Designing a minibinder against a DUF2019 domain-containing protein

The surface covered by this binder was mostly helical, with a hydrophobic stretch bordered by charged and polar side chains and a C-terminal loop. It belonged to a DUF2019 domain-containing protein from Bacillota.

The target sequence: MKNEIDKFVNACIEKGRFEELGDSKSGNKCYKIIRSVYEQLRDSGRLNELTTLLEHENPYVRLWASSYALQIVPKQAEETLEKLSAIKSVMAGFSAKITLQEWKKGNLKF

The starting minibinder, 67 residues long: MDKKIIEKLKEILEDESNYYKFKEFLEEVEGEDVDDLRALVTPQYSSEEAIKRGKEEVKKLEEKLKQ

The predicted pose of the binder on its target:
């Protein structure tokens, strides 16, 4: 369902914005939406739909999509995370660096 | 591990609204000693979970310093 991907994208962008504003409460609400859409896609066998977002223009969308896509397309998701980690101007880059490190250690659990 | 780093982390973690400050500080800190704390800023955790777990990890670091 296209609507769920739109919800995921909007929530990722908003979470990034609220992070930069220091608004953890609003960011937490966005997280719940992001997580809920992920769970719906996972439970219905539709996680591959997140791969359409791996080259999205917004770095937070790429961060969340690649992180959740690691389990199905690890090579592509790792490449996205690697490119993101080089971006120093937004916190998504730092999160991507750590996410890739934790994935390589076998520590990520979604 | 610098004790000042632990004191700053405890200050930041007192308030859940400081999640962005937590991430920002962890990006600035060097060394492997805080790797378990950095792991909390991945997409697997909400900000609420990250702060809660962060308090536990700082307590472990403090105990290691006391030996």
């Amino acid at each position: 369902m296209k609507n769920e991907i739109d919800k995921f994208v909007n929530a990722c962008i908003e979470k990034g914005r609220f992070e930069e504003l220091g608004d953890s409460k609003s960011g937490n609400k966005c997280y719940k939406i992001i997580r809920s859409v992920y769970e719906q896609l996972r439970d219905s066998g539709r996680l591959n739909e997140l791969t359409t977002l791996l080259e999205h223009e917004n770095p937070y969308v790429r961060l969340w999509a690649s992180s959740y896509a690691l389990q199905i397309v690890p090579k592509q998701a790792e490449e996205t995370l690697e490119k993101l980690s080089a971006i120093k101007s937004v916190m998504a880059g730092f999160s991507a660096k750590i996410t890739l490190q934790e994935w390589k250690k076998g520590n990520l659990k979604f | 591990m610098d004790k000042k780093i632990i004191e700053k982390l405890k200050e930041i973690l007192e308030d859940e609204s400081n999640y962005y400050k937590f991430k920002e500080f962890l990006e600035e800190v060097e060394g492997e000693d805080v790797d378990d704390l950095r792991a909390l800023v991945t997409p697997q955790y909400s900000s609420e979970e990250a702060i809660k777990r962060g308090k536990e990890e700082v307590k472990k670091l403090e105990e290691k310093l006391k030996q």

At the outset, the binder's second and third helices lay against target Met91, Phe94 and Ile98. The following loop reached target Trp64 and Leu108, and the fourth helix met target Asn28. All structures and outcomes here were computed, and none was confirmed by experiment. Each trial made one substitution in the best binder so far, called the reference.

1. The bottom line on Ser47→Glu was improved predicted binding. In the binder's fourth helix, serine had hydrogen-bonded to target Asn28. Glutamate held that partner through its backbone, formed a salt bridge with target Lys15 and rested against target Ser24 and Gly27. Its longer polar reach probably helped, and it was carried forward.

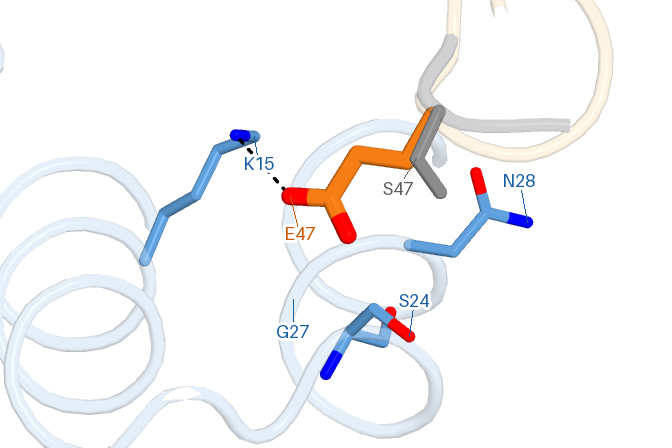
Ser47→Glu is shown with the old side chain gray, the new one orange, and target Lys15, Ser24, Gly27 and Asn28 blue. Each close-up shows one of several predicted models, with close polar atoms joined by dashes; the text counts only contacts that most of the models share.

2. With Glu16→Val, affinity was predicted to decrease. Both side chains at this loop position only grazed target Ser24, so local contacts offered no explanation. Elsewhere, binder Glu24 left target Met91, and binder Glu48 lost its hydrogen bond to target Asn28.

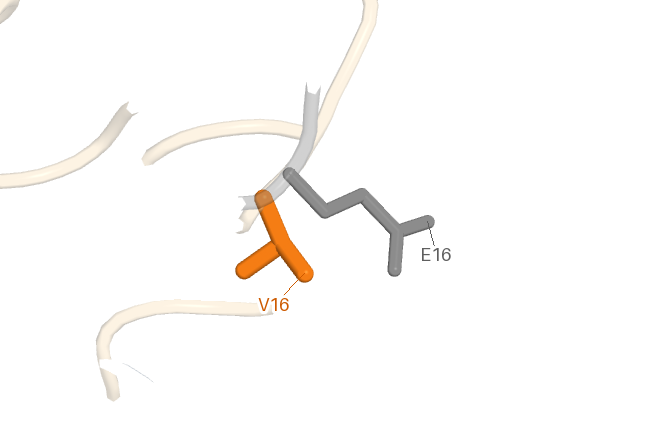
Glu16→Val is shown with no target residue near enough to draw.

3. Computed binding strength for the Arg38→Phe variant was far lower than for the reference. From the third helix, arginine had lain across target Phe94 and Ile98, whereas the ring reached only Ile98. Binder Val41 and Pro43 also lost contacts, suggesting that the rigid ring unsettled the neighbouring loop despite gains elsewhere.

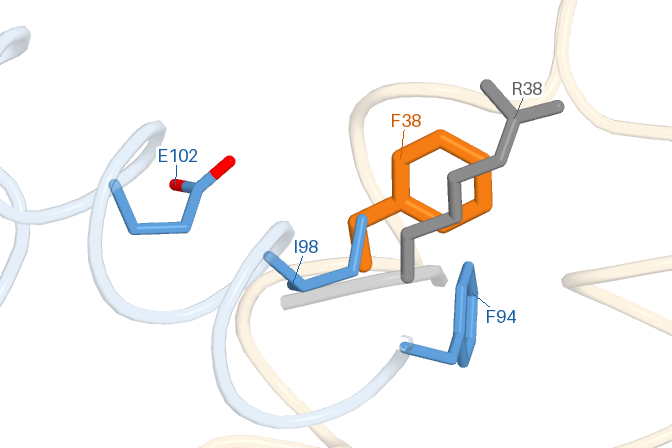
Arg38→Phe is shown beside target Phe94, Ile98 and Glu102.

4. So here was the story with Glu27→Lys: it was predicted to bind better. Glutamate, in the second helix, had touched target Phe94. Lysine kept that contact, added target Met91 and hydrogen-bonded to the backbone of target Lys88. A long hydrocarbon stem ending in a hydrogen-bond donor plausibly suited this patch, and Lys27 joined the reference.

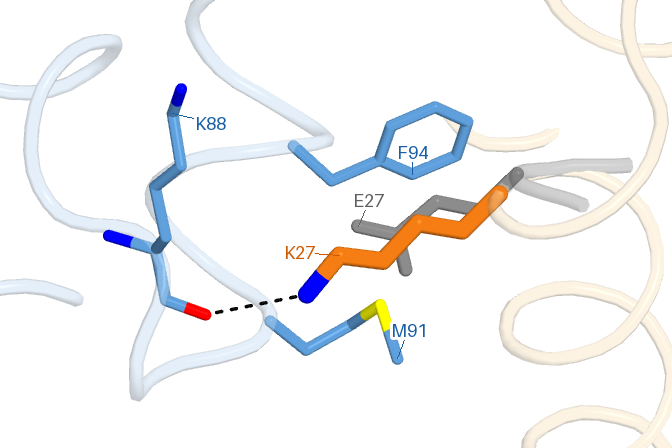
Glu27→Lys appears with target Lys88, Met91 and Phe94.

5. The Arg38→Met mutant was expected to bind less avidly than the reference. Methionine preserved the packing against target Phe94 and Ile98, although binder Lys27 lost its bond to target Lys88. Hydrophobic contact alone apparently could not replace arginine, whose length or charge may have mattered.

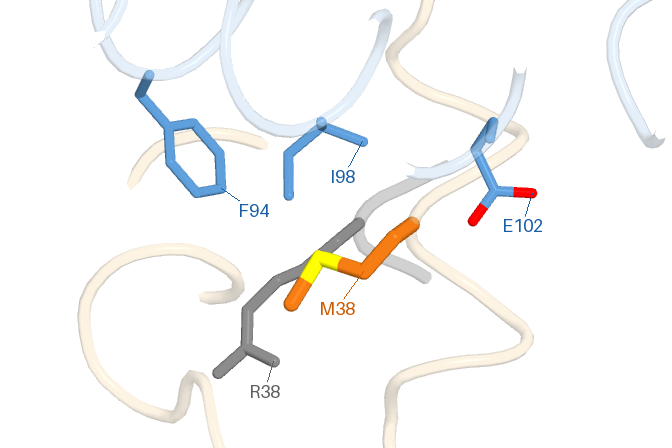
Arg38→Met appears with target Phe94, Ile98 and Glu102.

6. The verdict on Tyr45→Arg was poorer predicted binding. Either loop residue merely brushed target Tyr31. The cost may have been indirect: binder Lys27 and Gln44 lost their hydrogen bonds to the target backbone, even as binder Tyr19 and Tyr20 gained contacts.

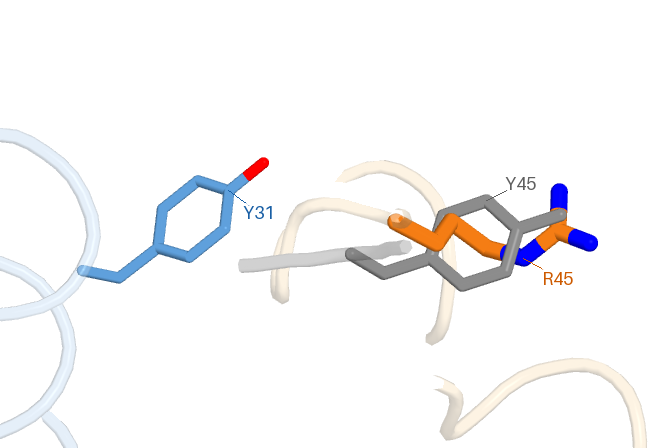
Tyr45→Arg is shown beside target Tyr31.

7. With Glu47→Ala, modelled affinity fell sharply. Glutamate, though near the like charge of target Glu19, had paired with target Lys15 and hydrogen-bonded to target Ser24 and Asn28. Alanine scarcely reached Asn28, and its methyl group presumably offered too little to this polar patch.

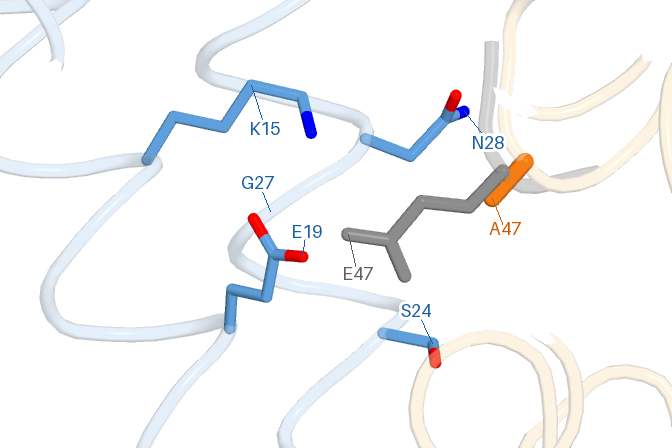
Glu47→Ala appears with target Lys15, Glu19, Ser24, Gly27 and Asn28.

8. Predicted binding strength for Lys23→Gln seemed level with the reference. This second-helix position kept its contact with target Met91 but gave up a salt bridge to target Glu19 and a hydrogen bond to target Ser95. New packing by binder Tyr20 and Glu47 may have compensated. The reference kept lysine.

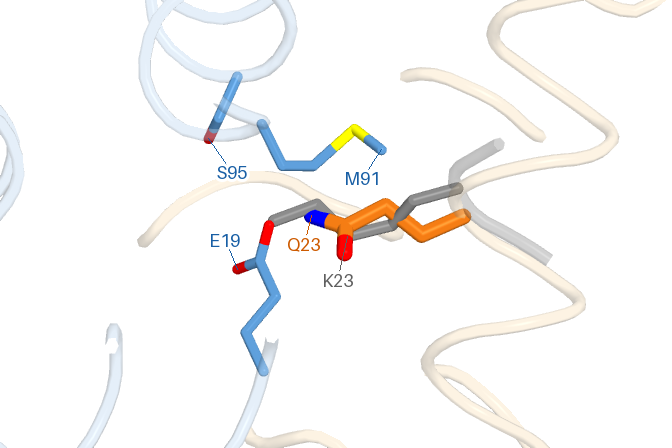
Lys23→Gln is shown beside target Glu19, Met91 and Ser95.

9. As for Glu48→Met, it bound worse in the prediction. The backbone of this fourth-helix residue had hydrogen-bonded to target Asn28, which methionine hardly touched. Since methionine has the same backbone groups, a local shift in position was a possible cause.

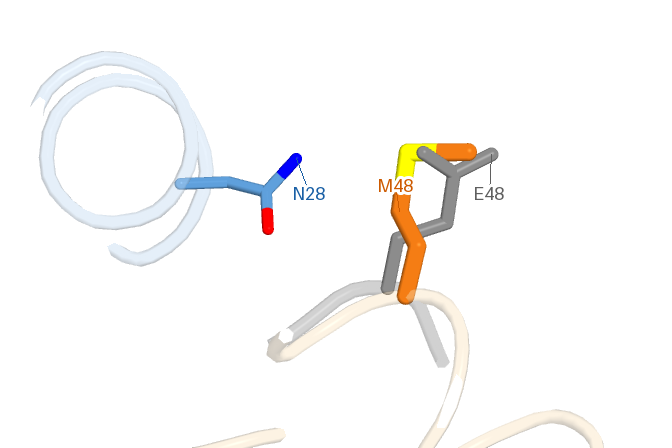
Glu48→Met appears with target Asn28.

10. The Lys27→Ile mutant was predicted to hold the target less tightly than the reference did. Isoleucine retained target Phe94 but lost target Met91 and the bond to the backbone of target Lys88. That fitted a preference for a long side chain with a donor at its tip.

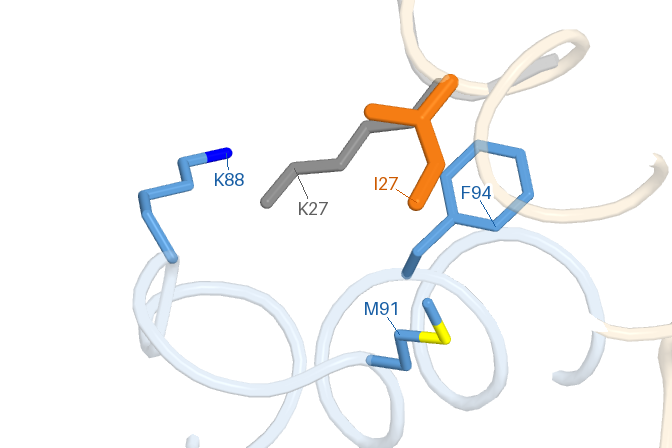
Lys27→Ile is shown beside target Lys88, Met91 and Phe94.

11. The bottom line on Glu16→Ala was essentially unchanged predicted binding. In this reference, the glutamate backbone hydrogen-bonded to target Ser24, while alanine made only glancing contact. The acidic side chain thus seemed dispensable, and valine's earlier penalty may have reflected its branched shape. Glutamate stayed.

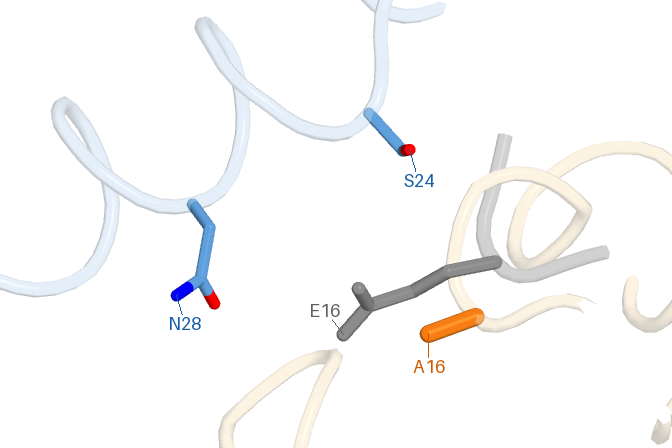
Glu16→Ala appears with target Ser24 and Asn28.

12. With Gln44→Tyr, affinity was expected to drop steeply. From the loop after the third helix, glutamine had leaned on target Leu108 and hydrogen-bonded to the backbone of target Lys109. Tyrosine exchanged both for contact with target Phe110, which binder Pro43 then lost. The ring apparently could not replace the amide's anchoring.

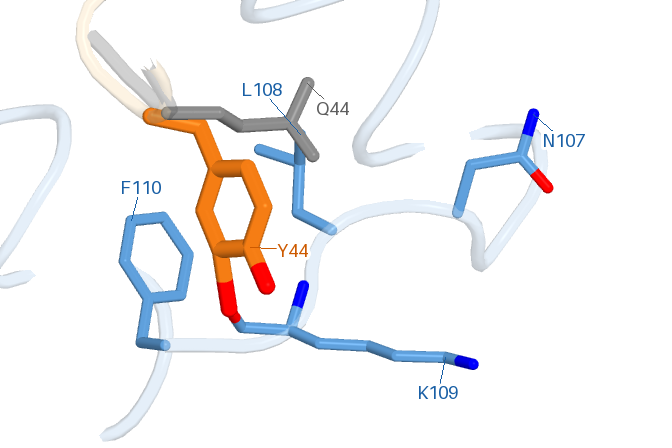
Gln44→Tyr appears with target Asn107, Leu108, Lys109 and Phe110.

13. Computed binding strength for Arg38→Phe, now tried alongside binder Lys27, was far below that of the reference. Once again the ring kept target Ile98 and lost target Phe94, and Lys27 also lost its bond to target Lys88. The repeat suggested a poor fit in either background.

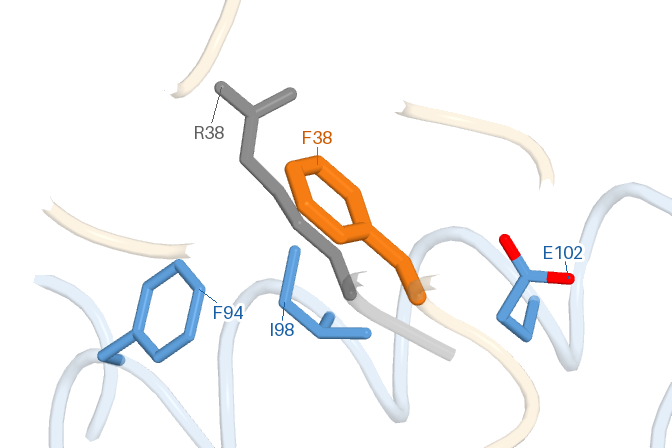
Arg38→Phe appears with target Phe94, Ile98 and Glu102.

14. The story with Gln44→Trp was much weaker predicted binding. Tryptophan spread over target Tyr68, Leu108, Lys109 and Phe110, but the hydrogen bond to the Lys109 backbone disappeared, and binder Pro43 again lost Phe110. Broader contact seemed a poor substitute for a well-placed polar bond.

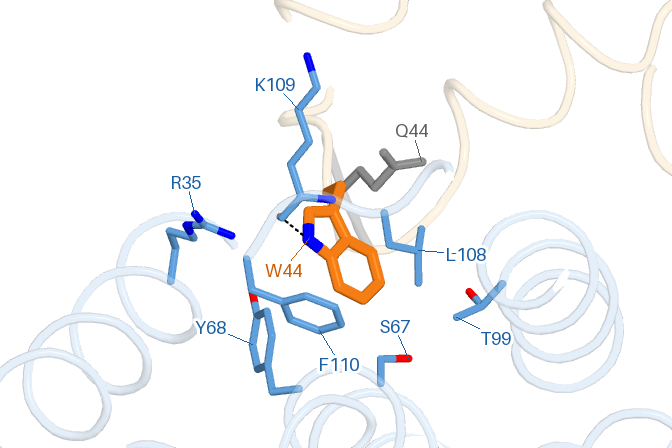
Gln44→Trp is shown among target residues including Tyr68, Leu108, Lys109 and Phe110.

15. The Pro43→Phe mutant was expected to bind more avidly than the reference. In the loop, proline had touched target Leu63, Trp64, Ser67, Thr99 and Phe110. Phenylalanine kept all but Leu63, added target Tyr68 and Leu108, and bonded through its backbone to target Tyr31. It probably filled this aromatic-lined pocket better, and unlike proline it has a backbone NH to donate. Phe43 was carried forward.

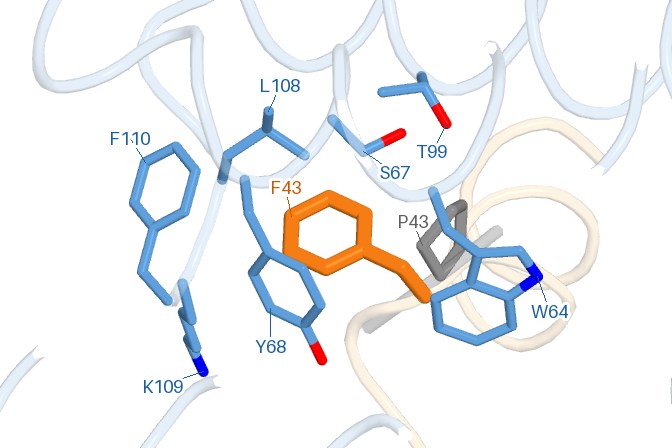
Pro43→Phe is shown among target residues including Trp64, Tyr68, Leu108 and Phe110.

16. The verdict on Tyr45→Trp was no real change in predicted binding. Tyrosine had skimmed target Tyr31 and Lys109. Tryptophan settled against Lys109, while binder Glu48 lost a hydrogen bond to target Asn28, perhaps cancelling any gain. The reference kept tyrosine.

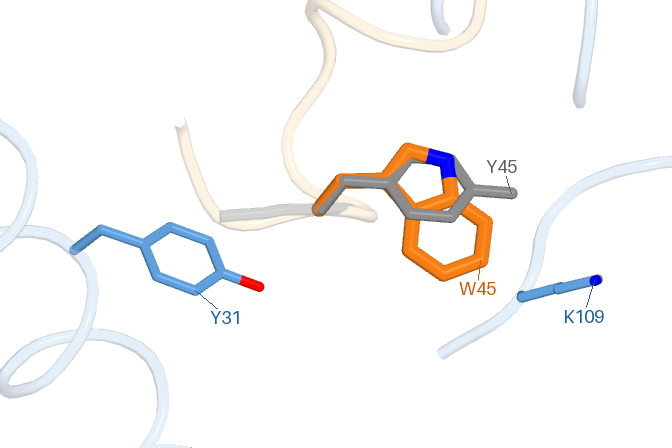
Tyr45→Trp appears with target Tyr31 and Lys109.

17. With Gln44→Thr, affinity was predicted to decrease. Threonine only grazed target Tyr31, Leu108 and Lys109, losing glutamine's packing and its bond to the target backbone. It was probably too short to span the gap.

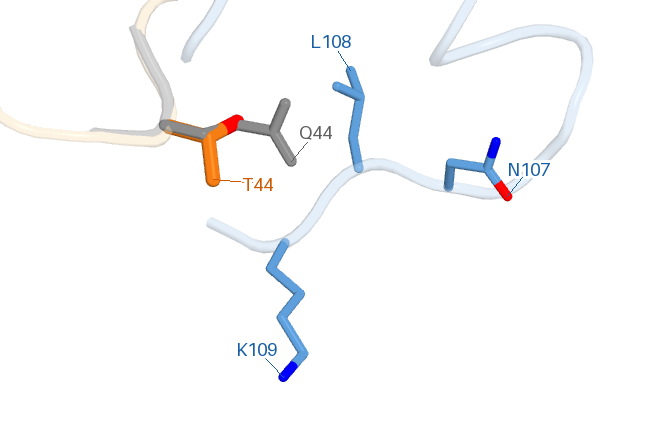
Gln44→Thr is shown beside target Asn107, Leu108 and Lys109.

18. Modelled binding strength for Glu47→Thr was about level with the reference. The salt bridge to target Lys15 vanished, but threonine sat against target Asn28 and bonded to it through both backbone and side chain. Close engagement of Asn28 could apparently stand in for the charge pair. Glutamate was retained.

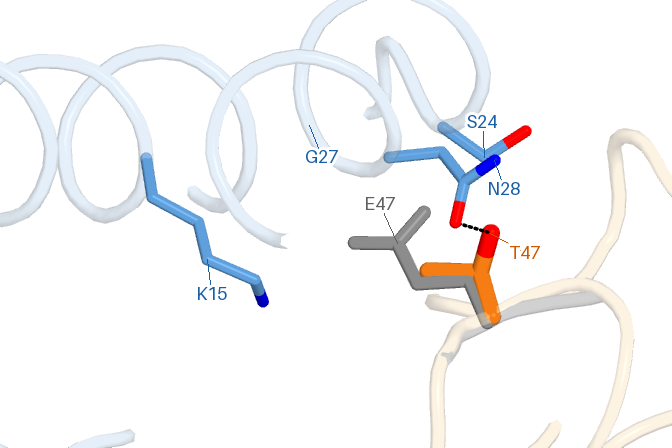
Glu47→Thr appears with target Lys15, Ser24, Gly27 and Asn28.

19. As for Lys23→Tyr, it was predicted to bind worse. Tyrosine still touched target Met91 and Phe94 and bonded to the backbone of target Met91 and Ser95, but lost target Glu19. Because glutamine had shed that salt bridge without penalty, the likelier cause was the ring's bulk, or the accompanying loss of contacts by binder Ser17 and Tyr20.

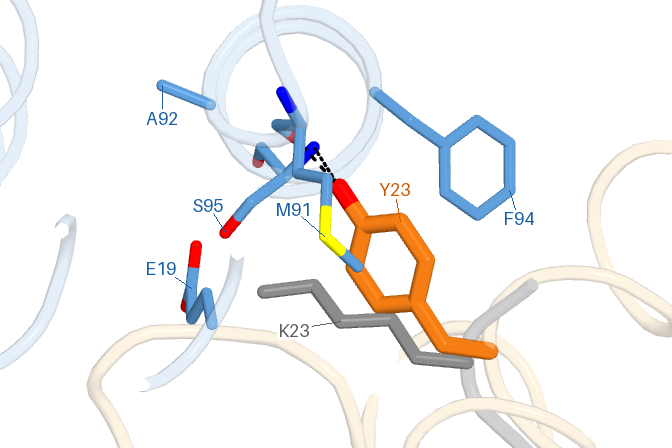
Lys23→Tyr appears with target Glu19, Met91, Ala92, Phe94 and Ser95.

The best design overall carried Glu27→Lys + Pro43→Phe + Ser47→Glu. Its predicted binding was far better than that of the starting design, and its interface was modelled with confidence.

The final sequence: MDKKIIEKLKEILEDESNYYKFKEFLKEVEGEDVDDLRALVTFQYSEEEAIKRGKEEVKKLEEKLKQ

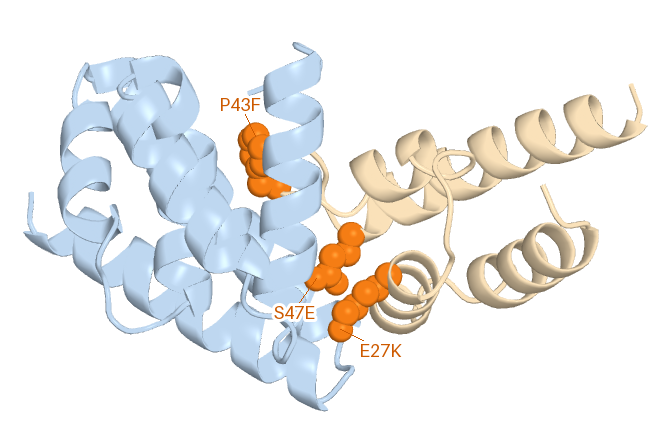
The whole final complex is shown with the target pale blue, the binder pale orange and the substituted side chains as orange spheres.

So what did this target want from a binder? In the binder's loop, the predictions favored an aromatic Phe43 among target Trp64, Tyr68 and Phe110, with the slender amide of binder Gln44 reaching the backbone of target Lys109. Over target Met91, Phe94 and Ile98, they favored long, flexible side chains with positive tips, supplied by binder Lys27 and Arg38. Binder position 47 did best with a polar residue closely engaging target Asn28, either glutamate or threonine, and position 23 accepted lysine or glutamine.

The predictions weighed most heavily against aromatic rings at binder positions 38 and 44 and alanine at 47. They also disfavored Val16, Tyr23, Ile27, Met38, Thr44, Arg45 and Met48 in the binder. Added hydrophobic bulk was favored only in the pocket around binder position 43, while elsewhere reach and well-placed polar groups appeared to matter more.